User: A lone tyrosine sits among the greasy and charged side chains of this site on the DUF86 domain-containing protein from Clostridiaceae. How does a 74-residue minibinder meet it?

Target: MSPYYKYKKESLNKKFNTAKDTLALMQGAMKEYEKTNSIYIKRGIIGYYQDFTEYIIDMCETYLAMTDNYEDGLSGLQIIKKANIYGFIDFELEKYLLVIVKLRNRYTHDYYKRERVEEDIFSFCFKKMDTLKLFLQITNEKIKMDYEL

Starting binder: GETEEERRERRRRRRRKLQRMLGNLARAAAKLAEMLANSDDEDDREDTAQLLASALRLMGEIVRRLREIDEEEQ

Computed backbone of the complex, before any changes:
């Protein structure tokens, strides 16, 4: 294993751990929201969702760089599709991740519907927390298998 | 180069790691199957089924790699 490849592997693991920590913070905020119904906590949950999505895209991008397949200027959706092409994520993980990113993109691009999109993100987080955790668990095992951690 | 004893030890470490990964994925798959059986929302069932399929596919790859390691020892 080259020093460059080992360095990028450590970067990939750090981004995974950050995504995992973000999800844990989101879950904690969800529990507090159930007690308080605070609009500020609700906004925090949406913020964690956006952060989580960015960290997942960053992981895919890091993988592409490790395999010398990085291309500058790609959208998040293009990065995810390319990550599938080069073997970081399988077809099923790609499909699930595209749902996550497309929902985040609606928040960024549909500013005149922002309140409705916020409700969709909020509902997704509450409904899919266990699914998001299992997605990370499967992804972690894929990383370990590819790099024999 | 690597000695025969070092190769055997490397294979043993690799086998143990793959076996732990297989166990982790089997637990994830069992949870996903439970979620799928209890879900009444079509979009949730689709998402859950996709992750289950991914977990099972990765488990299959691990089983193949474990078989390859066992064949190398023969």
């Amino acid at each position: 294993m080259s020093p460059y490849y080992k360095y990028k592997k450590e970067s990939l693991n750090k981004k995974f751990n950050t995504a995992k920590d973000t999800l844990a913070l989101m879950q904690g905020a969800m529990k507090e929201y159930e007690k308080t119904n605070s609009i500020y906590i609700k906004r925090g949950i949406i913020g964690y969702y956006q952060d989580f999505t960015e960290y997942i895209i960053d992981m895919c991008e890091t993988y592409l760089a490790m395999t010398d397949n990085y291309e500058d200027g790609l959208s998040g959706l293009q990065i995810i599709k390319k990550a599938n092409i080069y073997g970081f994520i399988d077809f099923e993980l790609e499909k699930y991740l595209l749902v996550i990113v497309k929902l985040r993109n609606r928040y960024t691009h549909d500013y005149y519907k922002r309140e409705r999109v916020e409700e969709d993100i909020f509902s997704f987080c509450f409904k899919k927390m266990d699914t998001l955790k299992l997605f990370l668990q499967i992804t972690n095992e894929k990383i370990k298998m590819d790099y024999e951690l | 180069g690597e000695t025969e004893e070092e190769r055997r030890e490397r294979r043993r470490r690799r086998r143990r790691k793959l076996q732990r990964m297989l166990g982790n994925l089997a637990r994830a798959a069992a949870k996903l199957a439970e979620m799928l059986a209890n879900s009444d929302d079509e979009d949730d069932r689709e998402d859950t089924a996709q992750l289950l399929a991914s977990a099972l596919r990765l488990m299959g790859e691990i089983v193949r790699r474990l078989r390859e390691i066992d064949e190398e020892e023969q």

Advisor: All structures and binding effects here are computed predictions, not laboratory measurements. Two binder helices cover the site, with the binder's Leu51 against that tyrosine, the target's Tyr96. Residues numbered 90 and above are the target's, and all lower ones mentioned are the binder's. Each step is compared with the baseline, the best design so far.

User: What do D47S and R57N do in the second helix?

Advisor: Together they are predicted to strengthen binding, and both join the baseline. Ser47 stays against Tyr96 without the aspartate's salt bridge to Lys128. Asn57 replaces salt bridges to Asp90 and Glu92 with a hydrogen bond to Asp90. Leu51 also reaches Ile138, but neither swap can be credited alone.

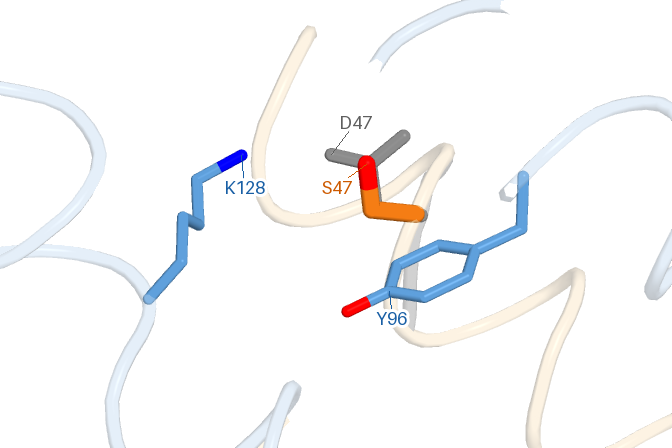
D47S beside Tyr96 and Lys128, with the old side chain gray, the new one orange and target residues blue. Dashes in these pictures mark polar contacts in a single prediction; the discussion ignores those that don't recur across predictions.

User: And M21I, in the first helix?

Advisor: The predicted effect is positive, so the swap stays. Isoleucine touches Glu141, Lys144 and Met145, just as methionine does. Its stiffer side chain may cost less to hold in place.

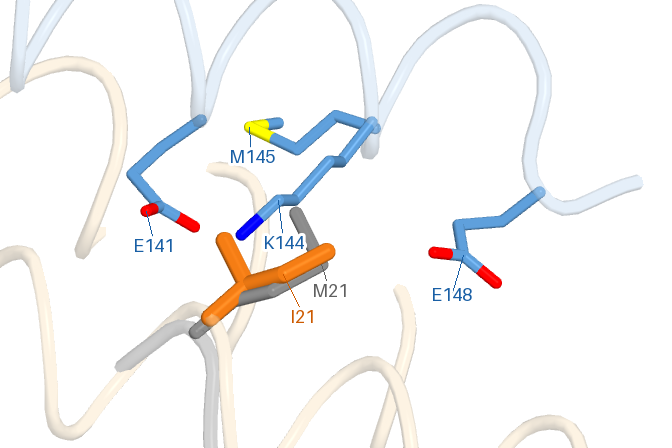
M21I with Glu141, Lys144 and Met145.

User: What about L51V with E61D, both in the second helix?

Advisor: Predicted binding is about the same, and the baseline stands. Valine keeps Tyr96, Thr131 and Phe135 but loses Ile138, while the shorter Asp61 loses steady contact with Met145.

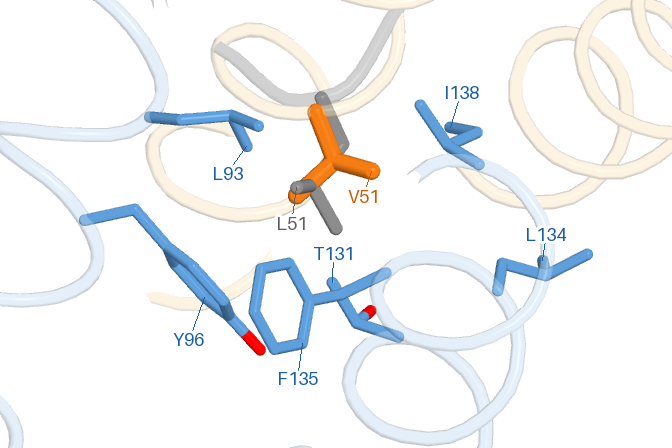
L51V among Tyr96, Thr131, Phe135 and Ile138.

User: D43E and A55L, on that same helix?

Advisor: This pair is expected to hurt greatly and is dropped. Residue 43 remains at the fringe near Lys128, and residue 55 still meets Ile138. Leucine may crowd a space suited to alanine, though this step doesn't isolate it.

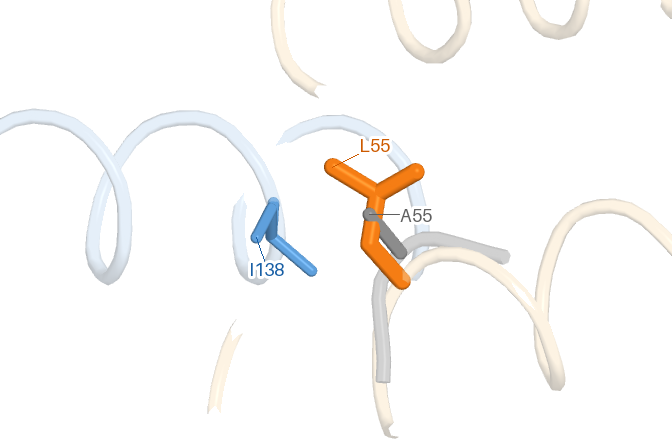
A55L next to Ile138.

User: What does Q50L do nearby?

Advisor: It leaves the modelled interaction essentially unchanged and isn't kept. Glutamine touches Glu92, and leucine adds Lys95 and Tyr96, so extra contact need not bring a benefit.

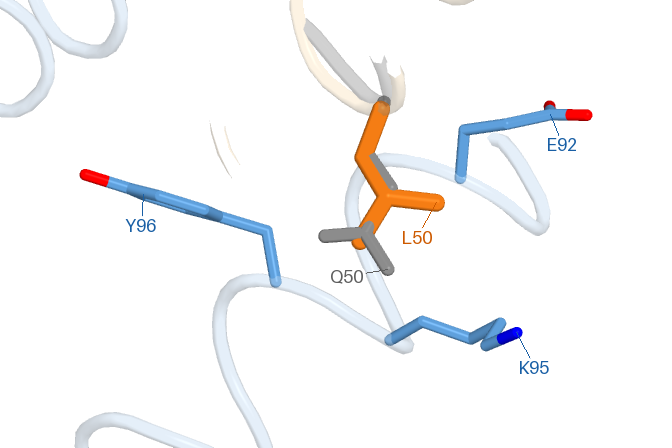
Q50L with Glu92, Lys95 and Tyr96.

User: How about K17R in the first helix, with L51W?

Advisor: They are predicted to destabilize the complex severely. Residue 17 keeps its contact with Glu148. Tryptophan adds Glu92 and Leu132 but loses Ile138, and Ser54's hydrogen bond to Asp90 disappears. The large ring may push its neighbours out of place.

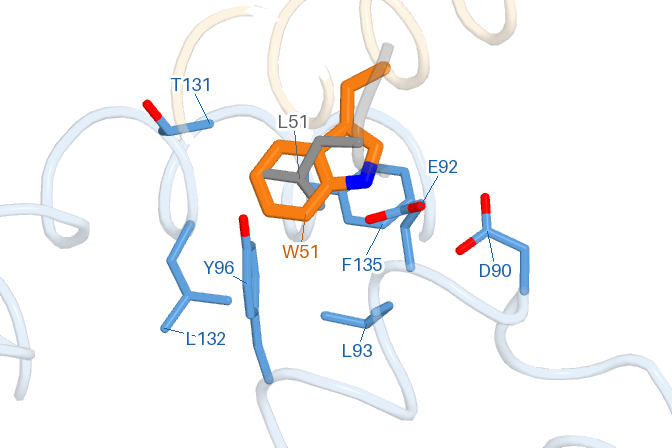
L51W among Glu92, Tyr96, Leu132 and Phe135.

User: And I21F with Q50I?

Advisor: The modelled interaction gets much weaker. Phe21 keeps Lys144 and Met145 but loses Glu141, while Ile50 adds Lys95 to Glu92. Asn57 also loses its hydrogen bond. Either new shape could be disturbing the fit.

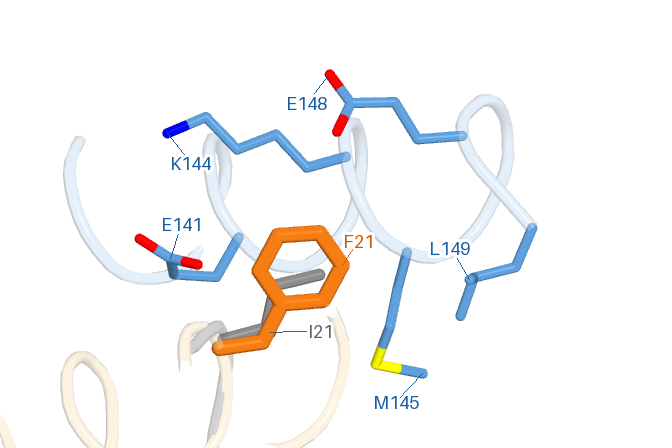
I21F near Glu141, Lys144 and Met145.

User: What happens with L58T, in the second helix?

Advisor: The predicted effect is negative. Leucine spans Lys142 and Met145, whereas threonine reaches only Met145. A smaller, more polar side chain probably covers this patch less well.

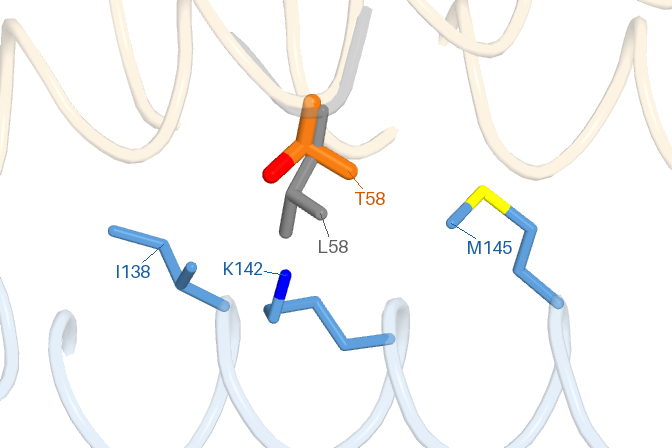
L58T with Ile138, Lys142 and Met145.

User: D43S together with L51R?

Advisor: This step is predicted to weaken binding sharply. The binder has no reliable placement, so its new contacts are unknown. Asp43 only grazes Lys128 beforehand, making a charge in Leu51's largely nonpolar pocket the likelier cause.

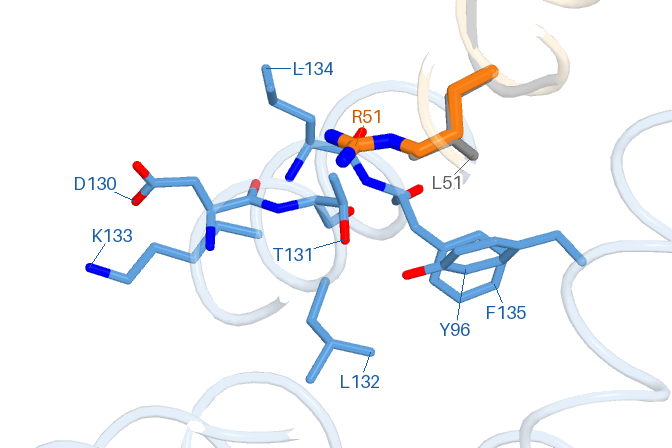
L51R laid onto the baseline's pose, near Tyr96, Thr131 and Phe135.

User: What about Q50F?

Advisor: It is expected to hurt. The ring adds Lys95 to the Glu92 contact, but Asn57's hydrogen bond to Asp90 is lost, which may outweigh that gain.

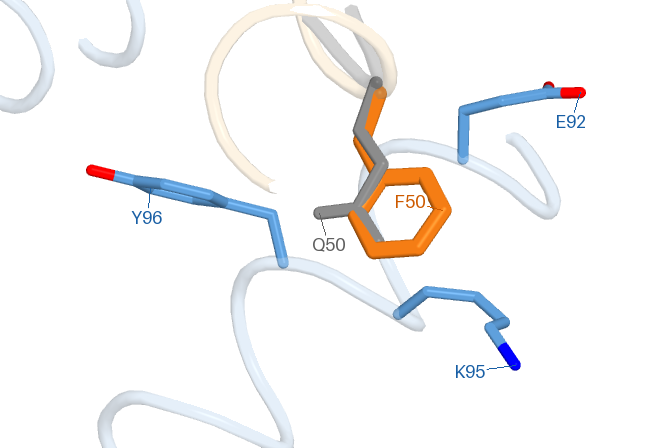
Q50F beside Glu92, Lys95 and Tyr96.

User: And S54A, a turn further along?

Advisor: The predicted effect is neutral, so serine stays. Alanine still rests against Leu93 but cannot hydrogen-bond to Asp90, suggesting that this bond contributes little.

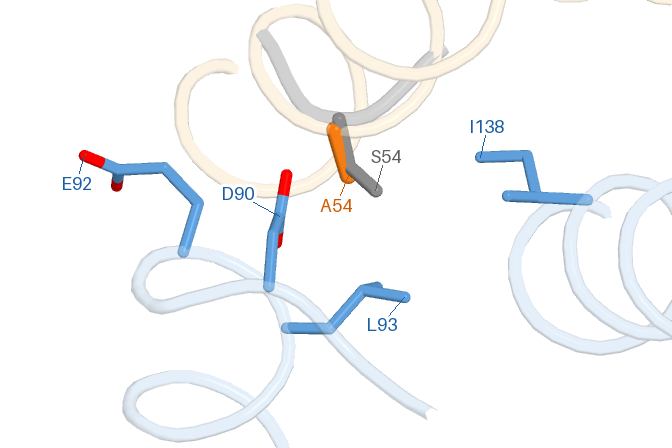
S54A near Asp90 and Leu93.

User: How do R14K, in the first helix, and L51R fare?

Advisor: Their predicted effect is strongly negative, with a pose too uncertain to read. Arg14 only brushes Leu149 in the baseline. Arg51 now gives this result with different partner swaps, which points to the cost of burying its charge.

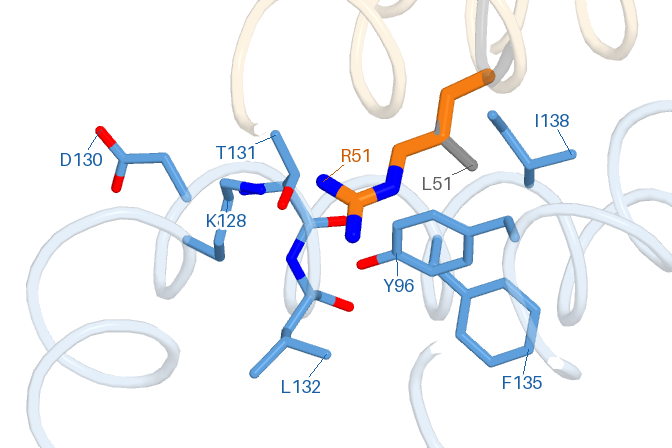
L51R superimposed on the baseline's pose, among Tyr96, Thr131, Phe135 and Ile138.

User: What about D44L and L58F, both in the second helix?

Advisor: The modelled interaction gets stronger, and both enter the baseline. Leu44 lies against Lys127 and Lys128, which aspartate only skims, and Asp43 gains a salt bridge to Lys127. Phe58 keeps Lys142 and Met145 and adds Asp90, Leu93 and Ile138, while Leu51 loses Ile138. The ring plausibly fills spare room, though either swap could supply the benefit.

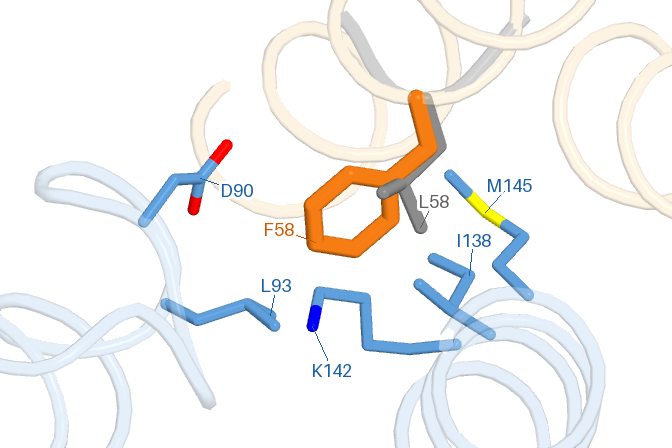
L58F among Asp90, Leu93, Ile138, Lys142 and Met145.

User: And F58H with I62A, a turn beyond it?

Advisor: Predicted binding hardly moves, and neither is kept. Histidine holds Ile138, Lys142 and Met145 but loses Asp90 and Leu93, and Ala62 nearly lets go of Met145. New contacts, including Leu18 with Met145 and Leu51 with Ile138, may compensate.

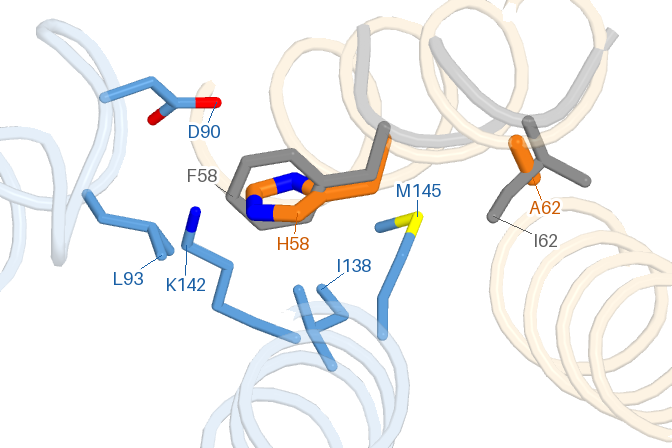
F58H and I62A with Ile138, Lys142 and Met145.

User: D43I with L51W?

Advisor: They are expected to hurt badly, and no dependable pose emerges. Isoleucine cannot form Asp43's salt bridges to Lys127 and Lys128, and tryptophan may again overfill leucine's place.

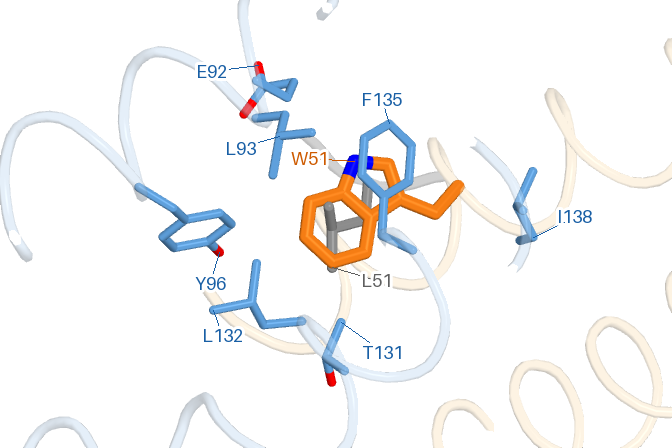
L51W with Tyr96, Thr131 and Phe135.

User: What does L51K do alone?

Advisor: It is predicted to destabilize the complex greatly. The binder shifts, and lysine leaves Tyr96 and Thr131 to form a salt bridge with Asp90 while touching Phe135 and Ile138. The charge seems to find a partner at the expense of the original fit.

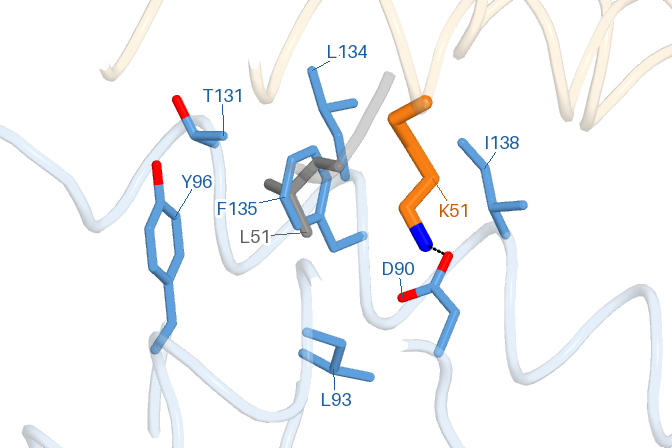
L51K among Asp90, Tyr96, Phe135 and Ile138.

User: And L51A?

Advisor: The modelled interaction gets far weaker. Alanine retains Phe135 but loses Tyr96 and Thr131. Being nonpolar is apparently not enough without the size to span the pocket.

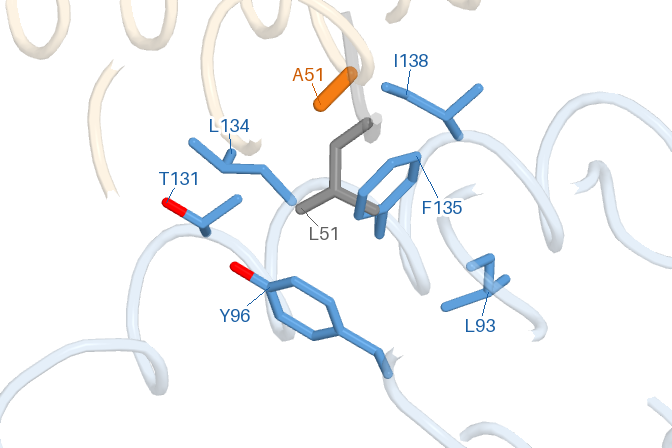
L51A beside Tyr96, Thr131 and Phe135.

User: What about Q50S with N57H?

Advisor: No real change in binding is predicted, so the baseline holds. Ser50 gives up Lys95 and Tyr96 but hydrogen-bonds to Glu92. His57 touches Asp90 without asparagine's hydrogen bond. These gains and losses may cancel.

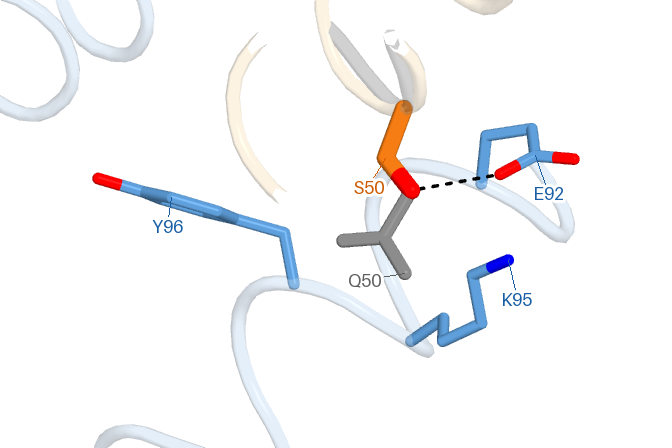
Q50S near Glu92, Lys95 and Tyr96.

User: Which design comes out best?

Advisor: The one carrying M21I, D44L, D47S, R57N and L58F. It is predicted to bind far better than the starting design, with a confidently modelled interface.

Final binder: GETEEERRERRRRRRRKLQRILGNLARAAAKLAEMLANSDDEDLRESTAQLLASALNFMGEIVRRLREIDEEEQ

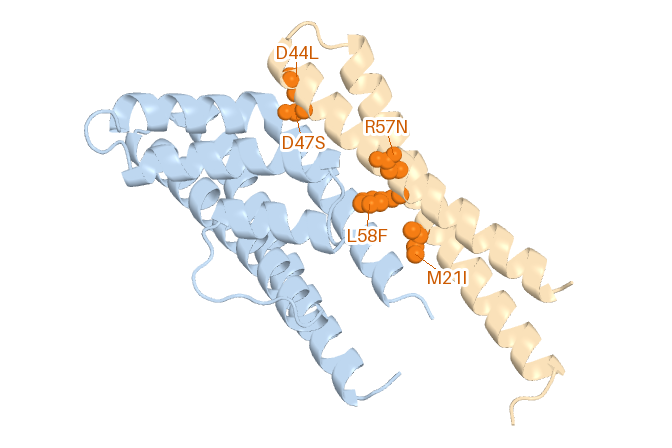
The whole final complex, with the target pale blue, the binder pale orange and side chains that differ from the start as orange spheres.

User: So what does this target want from a binder?

Advisor: Above all, the predictions favor a medium-sized aliphatic side chain at binder position 51, against the target's Tyr96, Thr131 and Phe135. Leucine suits it, and valine appears tolerated. Alanine, lysine and every design with arginine or tryptophan there are predicted to bind far more weakly.

Around the target's Ile138 and Met145, they favor isoleucine over methionine at 21 and a substantial side chain at 58, where threonine falls short. Phe58 is favored together with Leu44, which lies against the target's Lys127 and Lys128. Ser47 and Asn57 are likewise favored as a pair, smaller and neutral in place of charged residues.

Extra nonpolar bulk at 50 brings no predicted gain, and phenylalanine there is expected to hurt. Position 54 accepts serine or alanine. Leucine at 55 and phenylalanine at 21 are best avoided, although the evidence against each comes only from paired swaps.